Researcher: The target is a SHOCT-like domain-containing protein from Ruminobacter, possibly just one domain of it: MNELMTAPTTDEIIRNAQYHQAQRVVELLLSKGLITPVEYEKITDINRMTYHPFLEEILPKQVDISVD

The starting binder is a nanobody: QVQLVESGGGLVQAGGSLRLACIASGRTSSIYLTAWFRQAPGKEREFVAAITRTGLVRYYGESVKGRFTISRDNAKNTVYLQMNRLKPEDTAVYFCAAARILTDRYSDPDLYDFWGQGTQVTVSS

Folding the sequences together gives this model.
Amino acid sequence: MNELMTAPTTDEIIRNAQYHQAQRVVELLLSKGLITPVEYEKITDINRMTYHPFLEEILPKQVDISVD
Amino acid sequence: QVQLVESGGGLVQAGGSLRLACIASGRTSSIYLTAWFRQAPGKEREFVAAITRTGLVRYYGESVKGRFTISRDNAKNTVYLQMNRLKPEDTAVYFCAAARILTDRYSDPDLYDFWGQGTQVTVSS
Repeated sequence: MNELMTAPTTDEIIRNAQYHQAQRVVELLLSKGLITPVEYEKITDINRMTYHPFLEEILPKQVDISVD
Repeated sequence: QVQLVESGGGLVQAGGSLRLACIASGRTSSIYLTAWFRQAPGKEREFVAAITRTGLVRYYGESVKGRFTISRDNAKNTVYLQMNRLKPEDTAVYFCAAARILTDRYSDPDLYDFWGQGTQVTVSS
């Protein structure tokens, strides 16, 4: 049986929006060099556990690091 | 308590592509960093790439940057290594590894707690 995705509740929509607002702040801090990539990872992990978003991957900022 | 199984290795011509998969099972919630290492005969194990639990931070060895892409699908507990523009010097056994700590010393194999058995990649000229 193909599963139909249920529509999100009002609470889920609000939490998802709160997650993405929090992530915009974290991404700004990262871009300004005020936090490291490791801190970015840790804070993002906390934000996902706090807000339980259903659309975690909307235009996420990825960080690529190369060993020189 | 965590098992890692690699797949997708094989024989490919130079310039070709392969996609490796590392499937994790067990207590996967304890994993914060997943990496690929490779070892050619007679050589030391070399760091290839790593990815964090969120998938947002990715690390690459200089020799593979721009050619290889690491990604993850958390719903499947799977980490992928897309290998493009393969060269004979990429020939090696590729190992998946996982660490219970997040660290900026990601290229040190001693920091990884769990290891797969490896998958052979052979690039012919």

How does it sit?

Modeller: The structures and binding effects here are all computed predictions, not measurements. Numbering is sequential along each chain, without an antibody scheme.

The binder's CDR2 meets a target helix. Its Thr52, Arg53 and Thr54 all hydrogen-bond to target Glu41, Arg53 forms a salt bridge with target Asp45, and Val57 rests on target Pro37. Binder Leu102, from CDR3, lies against the same helix.

Binder Leu56, Arg58 and Tyr60 also pair backbone to backbone with a target strand running from Val63 to Val67. At its far end, binder Phe47 and Tyr106 touch target Val67.

Researcher: The first round is Leu56Asp + Tyr106Ser. How does it fare?

Modeller: It is far inferior to the start by the score. Binder Leu56 nestles against target Tyr40, Thr44 and Pro60, and binder Tyr106 covers target Val67. The variant has no reliable predicted placement. Putting small polar groups against largely nonpolar surfaces probably costs packing, though the two swaps can't be judged separately.

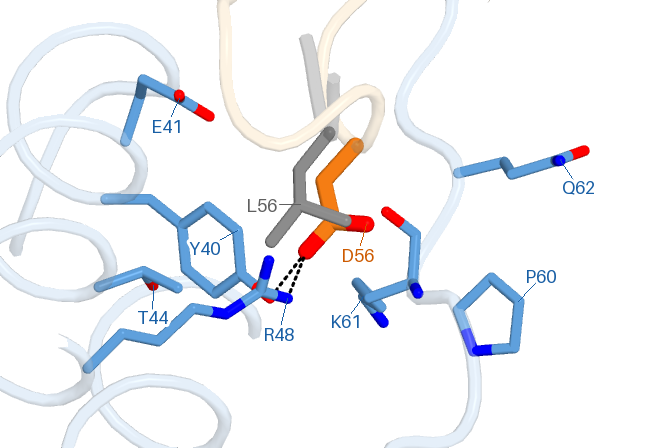
Binder Leu56Asp near target Tyr40, Thr44 and Pro60, with the old side chain gray, the new one orange and target residues blue. Throughout, dashed lines are the polar contacts of just the one model drawn; the description keeps to bonds found in a majority of the models.

Researcher: What about Val57Asn + Tyr59Ile?

Modeller: By the score, that pair is far inferior to the start. Binder Val57 and Tyr59 originally lean on target Pro37 and Ile65 respectively, and afterwards the pose is uncertain. Asparagine may be too polar for the proline ring, or isoleucine may lack the tyrosine's reach.

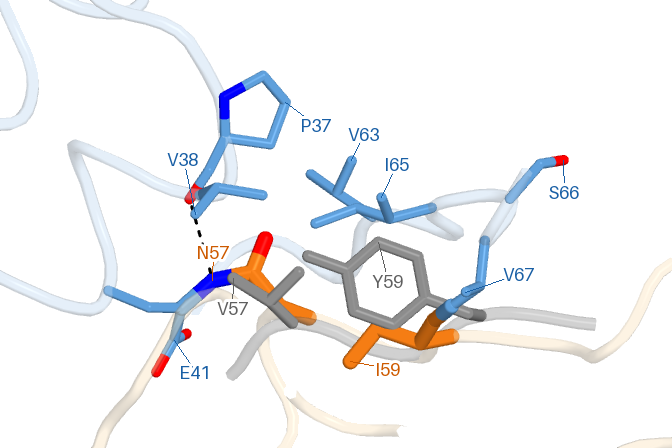
Binder Val57Asn + Tyr59Ile, with target Pro37, Ile65 and Val67.

Researcher: And Thr52Ser + Arg53Leu?

Modeller: The score makes it far inferior, and no dependable pose emerges. Serine keeps the hydroxyl that binder Thr52 offers target Glu41 but drops a methyl group. Leucine cannot reproduce the salt bridge from binder Arg53 to target Asp45. Losing a positive charge beside two acids is a plausible cause, but isn't isolated here.

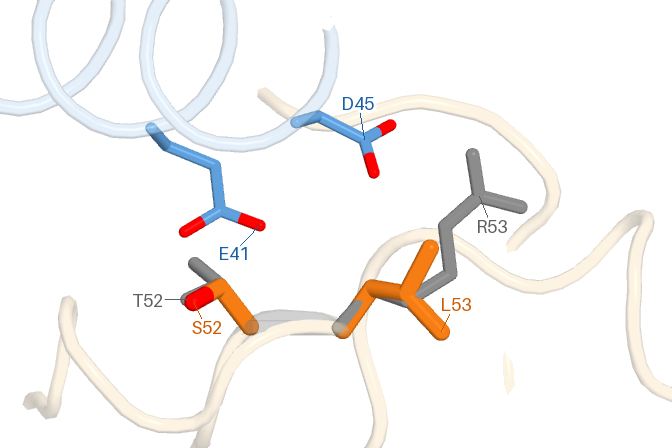
Binder Thr52Ser + Arg53Leu overlaid on the earlier pose, beside target Glu41 and Asp45.

Researcher: What does Arg58Asp do?

Modeller: It gives a far inferior design by the score. Besides its backbone bonds to target Val63 and Ile65, binder Arg58 has a hydrogen bond to target Gln62 and a salt bridge with target Asp64. The variant can't be placed with confidence. Aspartate is much shorter and would face a like charge, which likely disfavors the strand pairing.

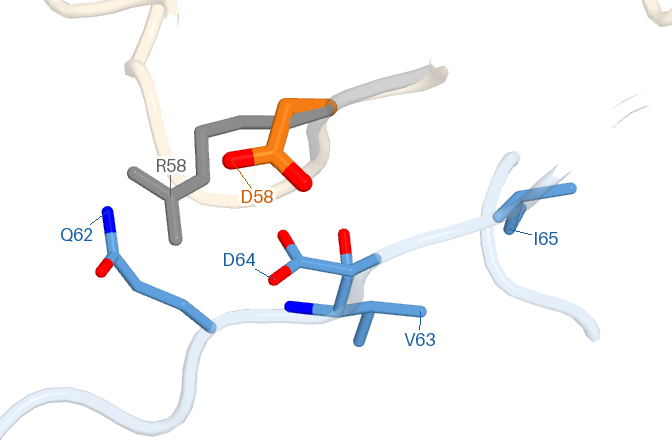
Binder Arg58Asp overlaid on the earlier pose, along target Gln62, Val63, Asp64 and Ile65.

Researcher: How does Gly55Asp compare?

Modeller: Against the start, it is far inferior by the score. Binder Gly55 makes a backbone hydrogen bond to target Gln62, whereas the aspartate version has no trustworthy pose. Glycine allows turns that other residues find strained, so the loop may need its flexibility or its small size.

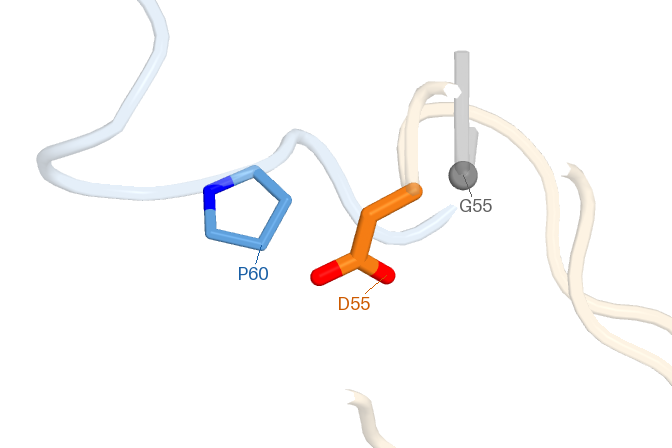
Binder Gly55Asp beside target Pro60.

Researcher: What happens with Asp104Asn, in CDR3?

Modeller: The result is far inferior by the score, with an uncertain placement. Binder Asp104 only grazes target Val38, so the contacts don't explain so large a drop.

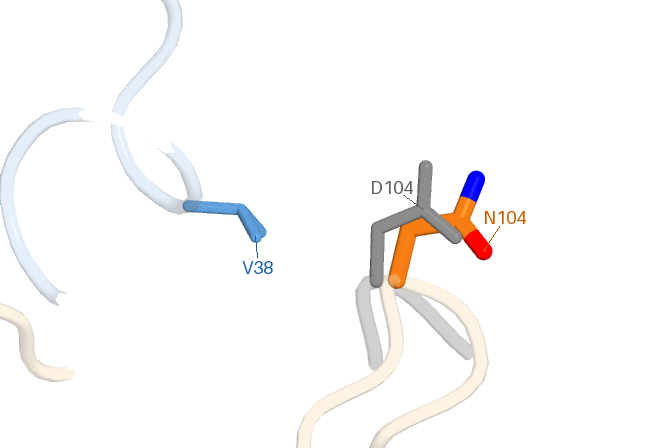
Binder Asp104Asn overlaid on the earlier pose, near target Val38.

Researcher: And Thr54Ser + Leu102Val?

Modeller: That round comes out far inferior by the score, so the start remains the running best. Binder Thr54 fits against target Glu41, Thr44, Asp45 and Arg48, while binder Leu102 spans target Val38, Glu41 and Lys42. No convincing pose is predicted afterwards. Each swap removes a carbon, which could loosen the fit along the helix.

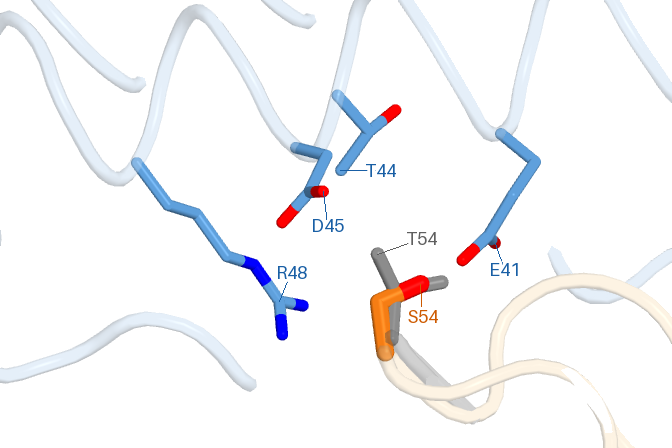
Binder Thr54Ser overlaid on the earlier pose, among target Glu41, Thr44, Asp45 and Arg48.

Researcher: What about Arg53Lys + Tyr106Val?

Modeller: It is far superior by the score and becomes the running best, with both swaps carried forward. Binder Lys53 keeps the backbone hydrogen bond to target Glu41 and the salt bridge with target Asp45, and now packs against that aspartate too. Binder Val106 hardly reaches target Val67, where the tyrosine sat, but binder Tyr59 gains contact there.

Lysine may deliver the same charge with a closer fit, and valine may leave room for the strand to settle. Neither swap can take the credit alone.

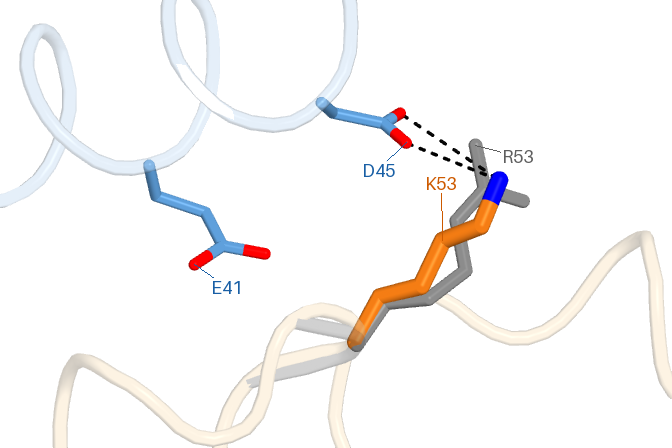
Binder Arg53Lys with target Glu41 and Asp45.

Researcher: On that design, how does Val57His fare?

Modeller: By the score it is far inferior. Binder Val57 sits on target Pro37, but the variant adopts a different pose, with His57 against target Glu41 and Thr44 and hydrogen-bonded to target Glu41 and Asp45. Those bonds belong to another arrangement, so they aren't additions to the old interface. The larger, polar ring probably suits the proline site poorly.

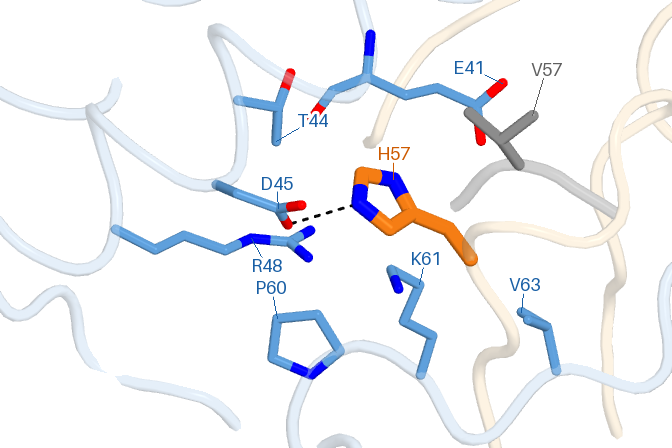
Binder Val57His with target Glu41, Thr44 and Asp45.

Researcher: What comes of Arg58Tyr + Val106Gln?

Modeller: A far inferior design by the score, with no clear placement. Tyrosine can't supply the salt bridge between binder Arg58 and target Asp64, which fits the earlier aspartate result. Binder Val106 only brushes target Val67, but a polar glutamine there could share the blame.

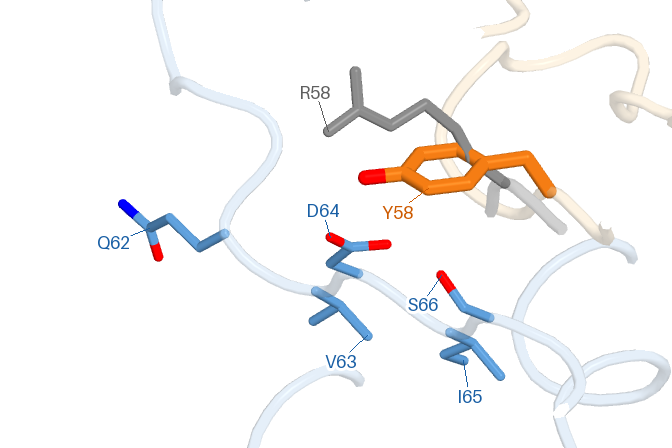
Binder Arg58Tyr along target Gln62, Asp64 and Ile65.

Researcher: And Tyr32Asn + Thr52Arg?

Modeller: The score rates this far inferior to the running best. Binder Tyr32, in CDR1, scarcely meets target Asp45, while binder Thr52 is tucked against target Glu41 and bonded to it. The variant's pose is unresolved. Arginine complements glutamate in charge but may be too bulky here, and the asparagine's share is unknown.

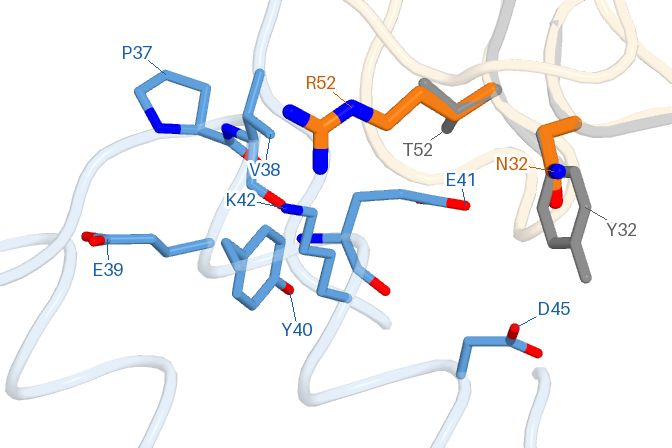
Binder Tyr32Asn + Thr52Arg overlaid on the earlier pose, near target Val38, Glu41 and Asp45.

Researcher: What does Tyr32Trp do?

Modeller: It is superior by the score, and joins Lys53 and Val106 in the running best. Where the tyrosine only skimmed target Asp45, binder Trp32 lies against both Glu41 and Asp45 of the target. The larger ring seems to fill a gap beside the helix. Even acidic side chains have carbon stems that an aromatic face can cover.

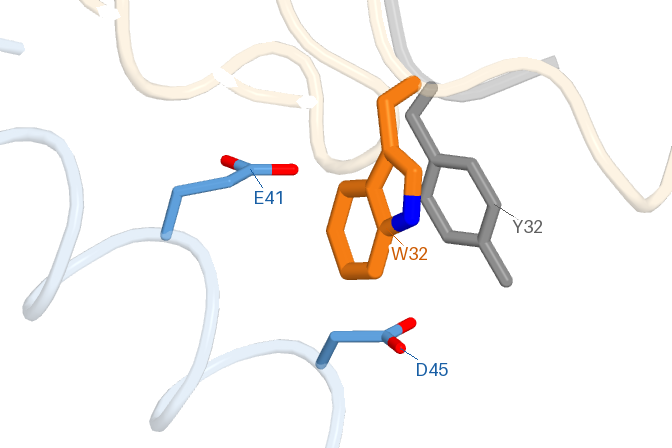
Binder Tyr32Trp beside target Glu41 and Asp45.

Researcher: How about Tyr59Leu + Leu102Ile?

Modeller: That pair is far inferior by the score and lacks a reliable pose. In the running best, binder Tyr59 touches target Ile65 and Val67, and binder Leu102 touches target Val38, Glu41 and Lys42. Leucine may not cover what the ring does, and isoleucine branches nearer the backbone than the leucine it replaces. Either change of shape could matter, although both new residues are hydrophobic.

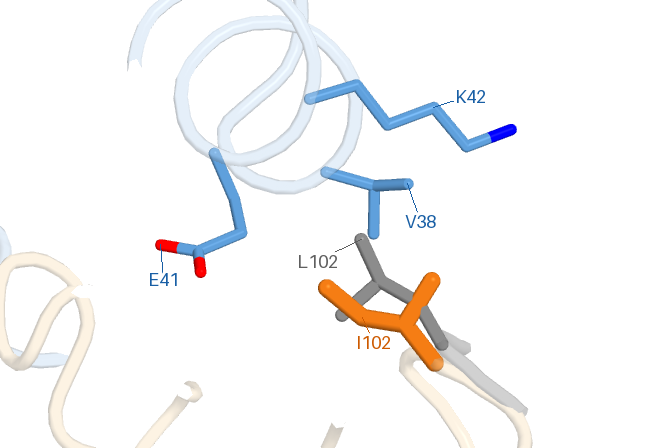
Binder Leu102Ile overlaid on the earlier pose, with target Val38, Glu41 and Lys42.

Researcher: What happens with Gly55Ile?

Modeller: It proves far inferior by the score. The backbone hydrogen bond to target Gln62 survives, and binder Arg58 gains packing on that glutamine. However, binder Lys53 loses its packing on target Asp45, and binder Val57 comes off target Pro37. Together with Gly55Asp, this suggests that a side chain here disturbs how the rest of CDR2 sits.

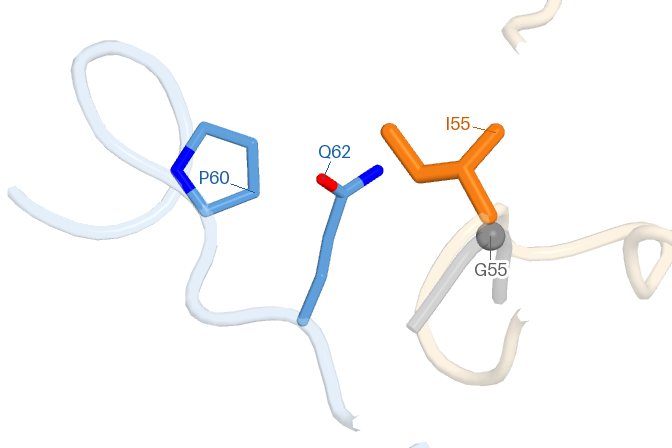
Binder Gly55Ile near target Pro60 and Gln62.

Researcher: And Leu102Phe?

Modeller: Judged by the score, it is far inferior. Binder Phe102 still meets target Val38 and Glu41 but loses the leucine's contact with target Lys42. A flat, rigid ring apparently follows this surface less well. The valine and isoleucine rounds also fit a need for leucine's shape, though each included another swap.

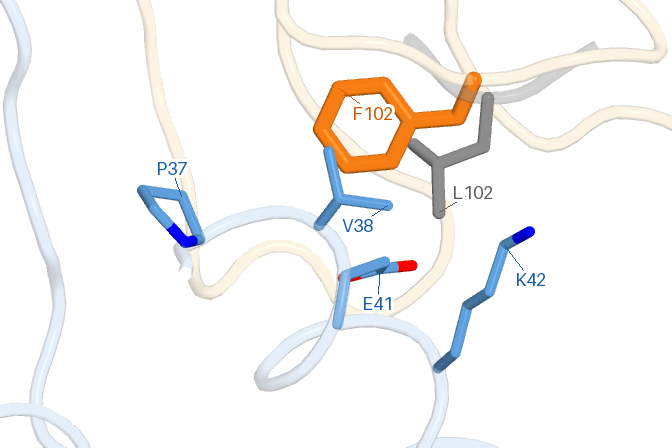
Binder Leu102Phe with target Val38, Glu41 and Lys42.

Researcher: How does Thr52His compare?

Modeller: It is far inferior to the running best by the score. Binder Thr52 sits closely against target Glu41 and hydrogen-bonds to it, while the histidine variant can't be positioned reliably. Histidine can form hydrogen bonds too, so size or geometry is the likelier problem. The paired serine and arginine swaps are consistent with a site that fits threonine closely.

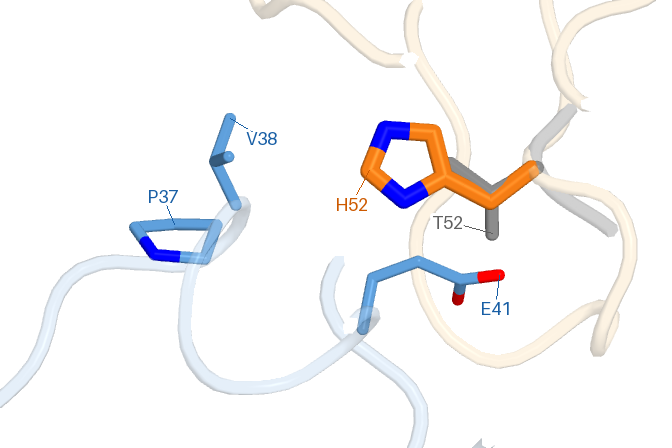
Binder Thr52His overlaid on the earlier pose, near target Pro37, Val38 and Glu41.

Researcher: What about Thr54Ser by itself?

Modeller: Alone, it is far inferior by the score. Binder Ser54 retains the hydrogen bonds to target Glu41 and Arg48, but the threonine's packing against target Glu41, Thr44, Asp45 and Arg48 disappears. New packing of binder Arg58 on target Gln62 doesn't compensate. This points to the threonine's methyl group as important for predicted binding, even among charged and polar neighbors.

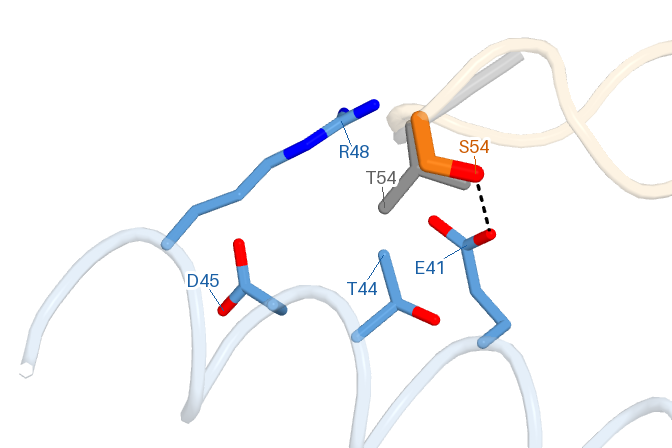
Binder Thr54Ser among target Glu41, Thr44, Asp45 and Arg48.

Researcher: And Val57Glu?

Modeller: The score marks it far inferior, and its pose is in doubt. Binder Val57 gives target Pro37 a compact nonpolar partner, whereas glutamate would bring a negative charge toward a helix that already carries acids. Asparagine, histidine and glutamate are all more polar than valine, which may be their common problem.

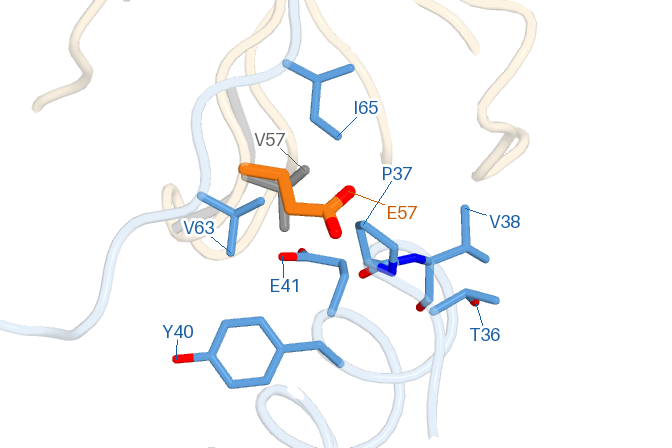
Binder Val57Glu with target Pro37, Tyr40 and Glu41.

Researcher: Which design is best overall?

Modeller: The one carrying Tyr32Trp + Arg53Lys + Tyr106Val. It is far superior to the start by the score, with moderate confidence in its predicted interface, and whether it really binds is unknown. Binder Glu62, initially near the like charge of target Asp68, now hydrogen-bonds to target Ser66 and pairs with the backbone of target Val67.

Its sequence is: QVQLVESGGGLVQAGGSLRLACIASGRTSSIWLTAWFRQAPGKEREFVAAITKTGLVRYYGESVKGRFTISRDNAKNTVYLQMNRLKPEDTAVYFCAAARILTDRVSDPDLYDFWGQGTQVTVSS

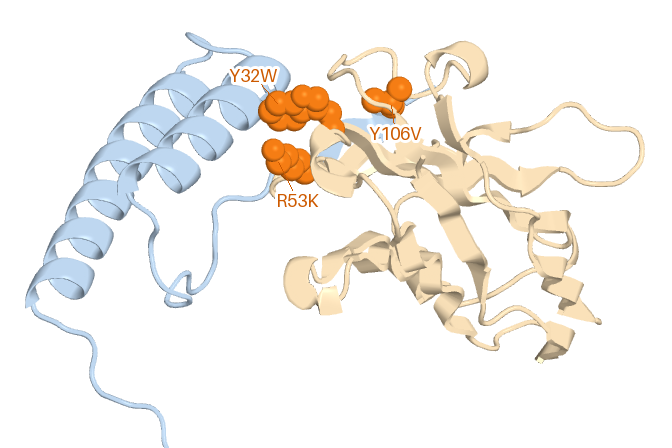
The whole final complex, with the target pale blue, the binder pale orange and the side chains from Tyr32Trp + Arg53Lys + Tyr106Val as orange spheres.

Researcher: So what does this target want from a binder?

Modeller: The predictions favor a close fit to both helix and strand. Around target Glu41 and Asp45, they favor threonines at binder positions 52 and 54, a broad tryptophan ring at 32, and a positive charge at 53, where lysine comes out ahead in combination with valine at 106. Binder Val57 and Leu102 provide nonpolar cover for target Pro37 and Val38, and binder Gly55 appears to let the loop sit snugly.

Along the strand, they favor backbone pairing through binder positions 56, 58, 60 and 62, with a hydrophobic leucine at 56, arginine at 58 facing target Asp64, and tyrosine at 59 over target Ile65 and Val67.

On the binder, they disfavor acids at 55, 57 and 58, polar replacements at 57, extra bulk at 52, 55 and 102, and removing the methyl at 54. They also favor keeping binder Asp104, for reasons the contacts don't reveal. The preferences at 53, 56, 59 and 106 are less certain, because those positions change only in paired swaps.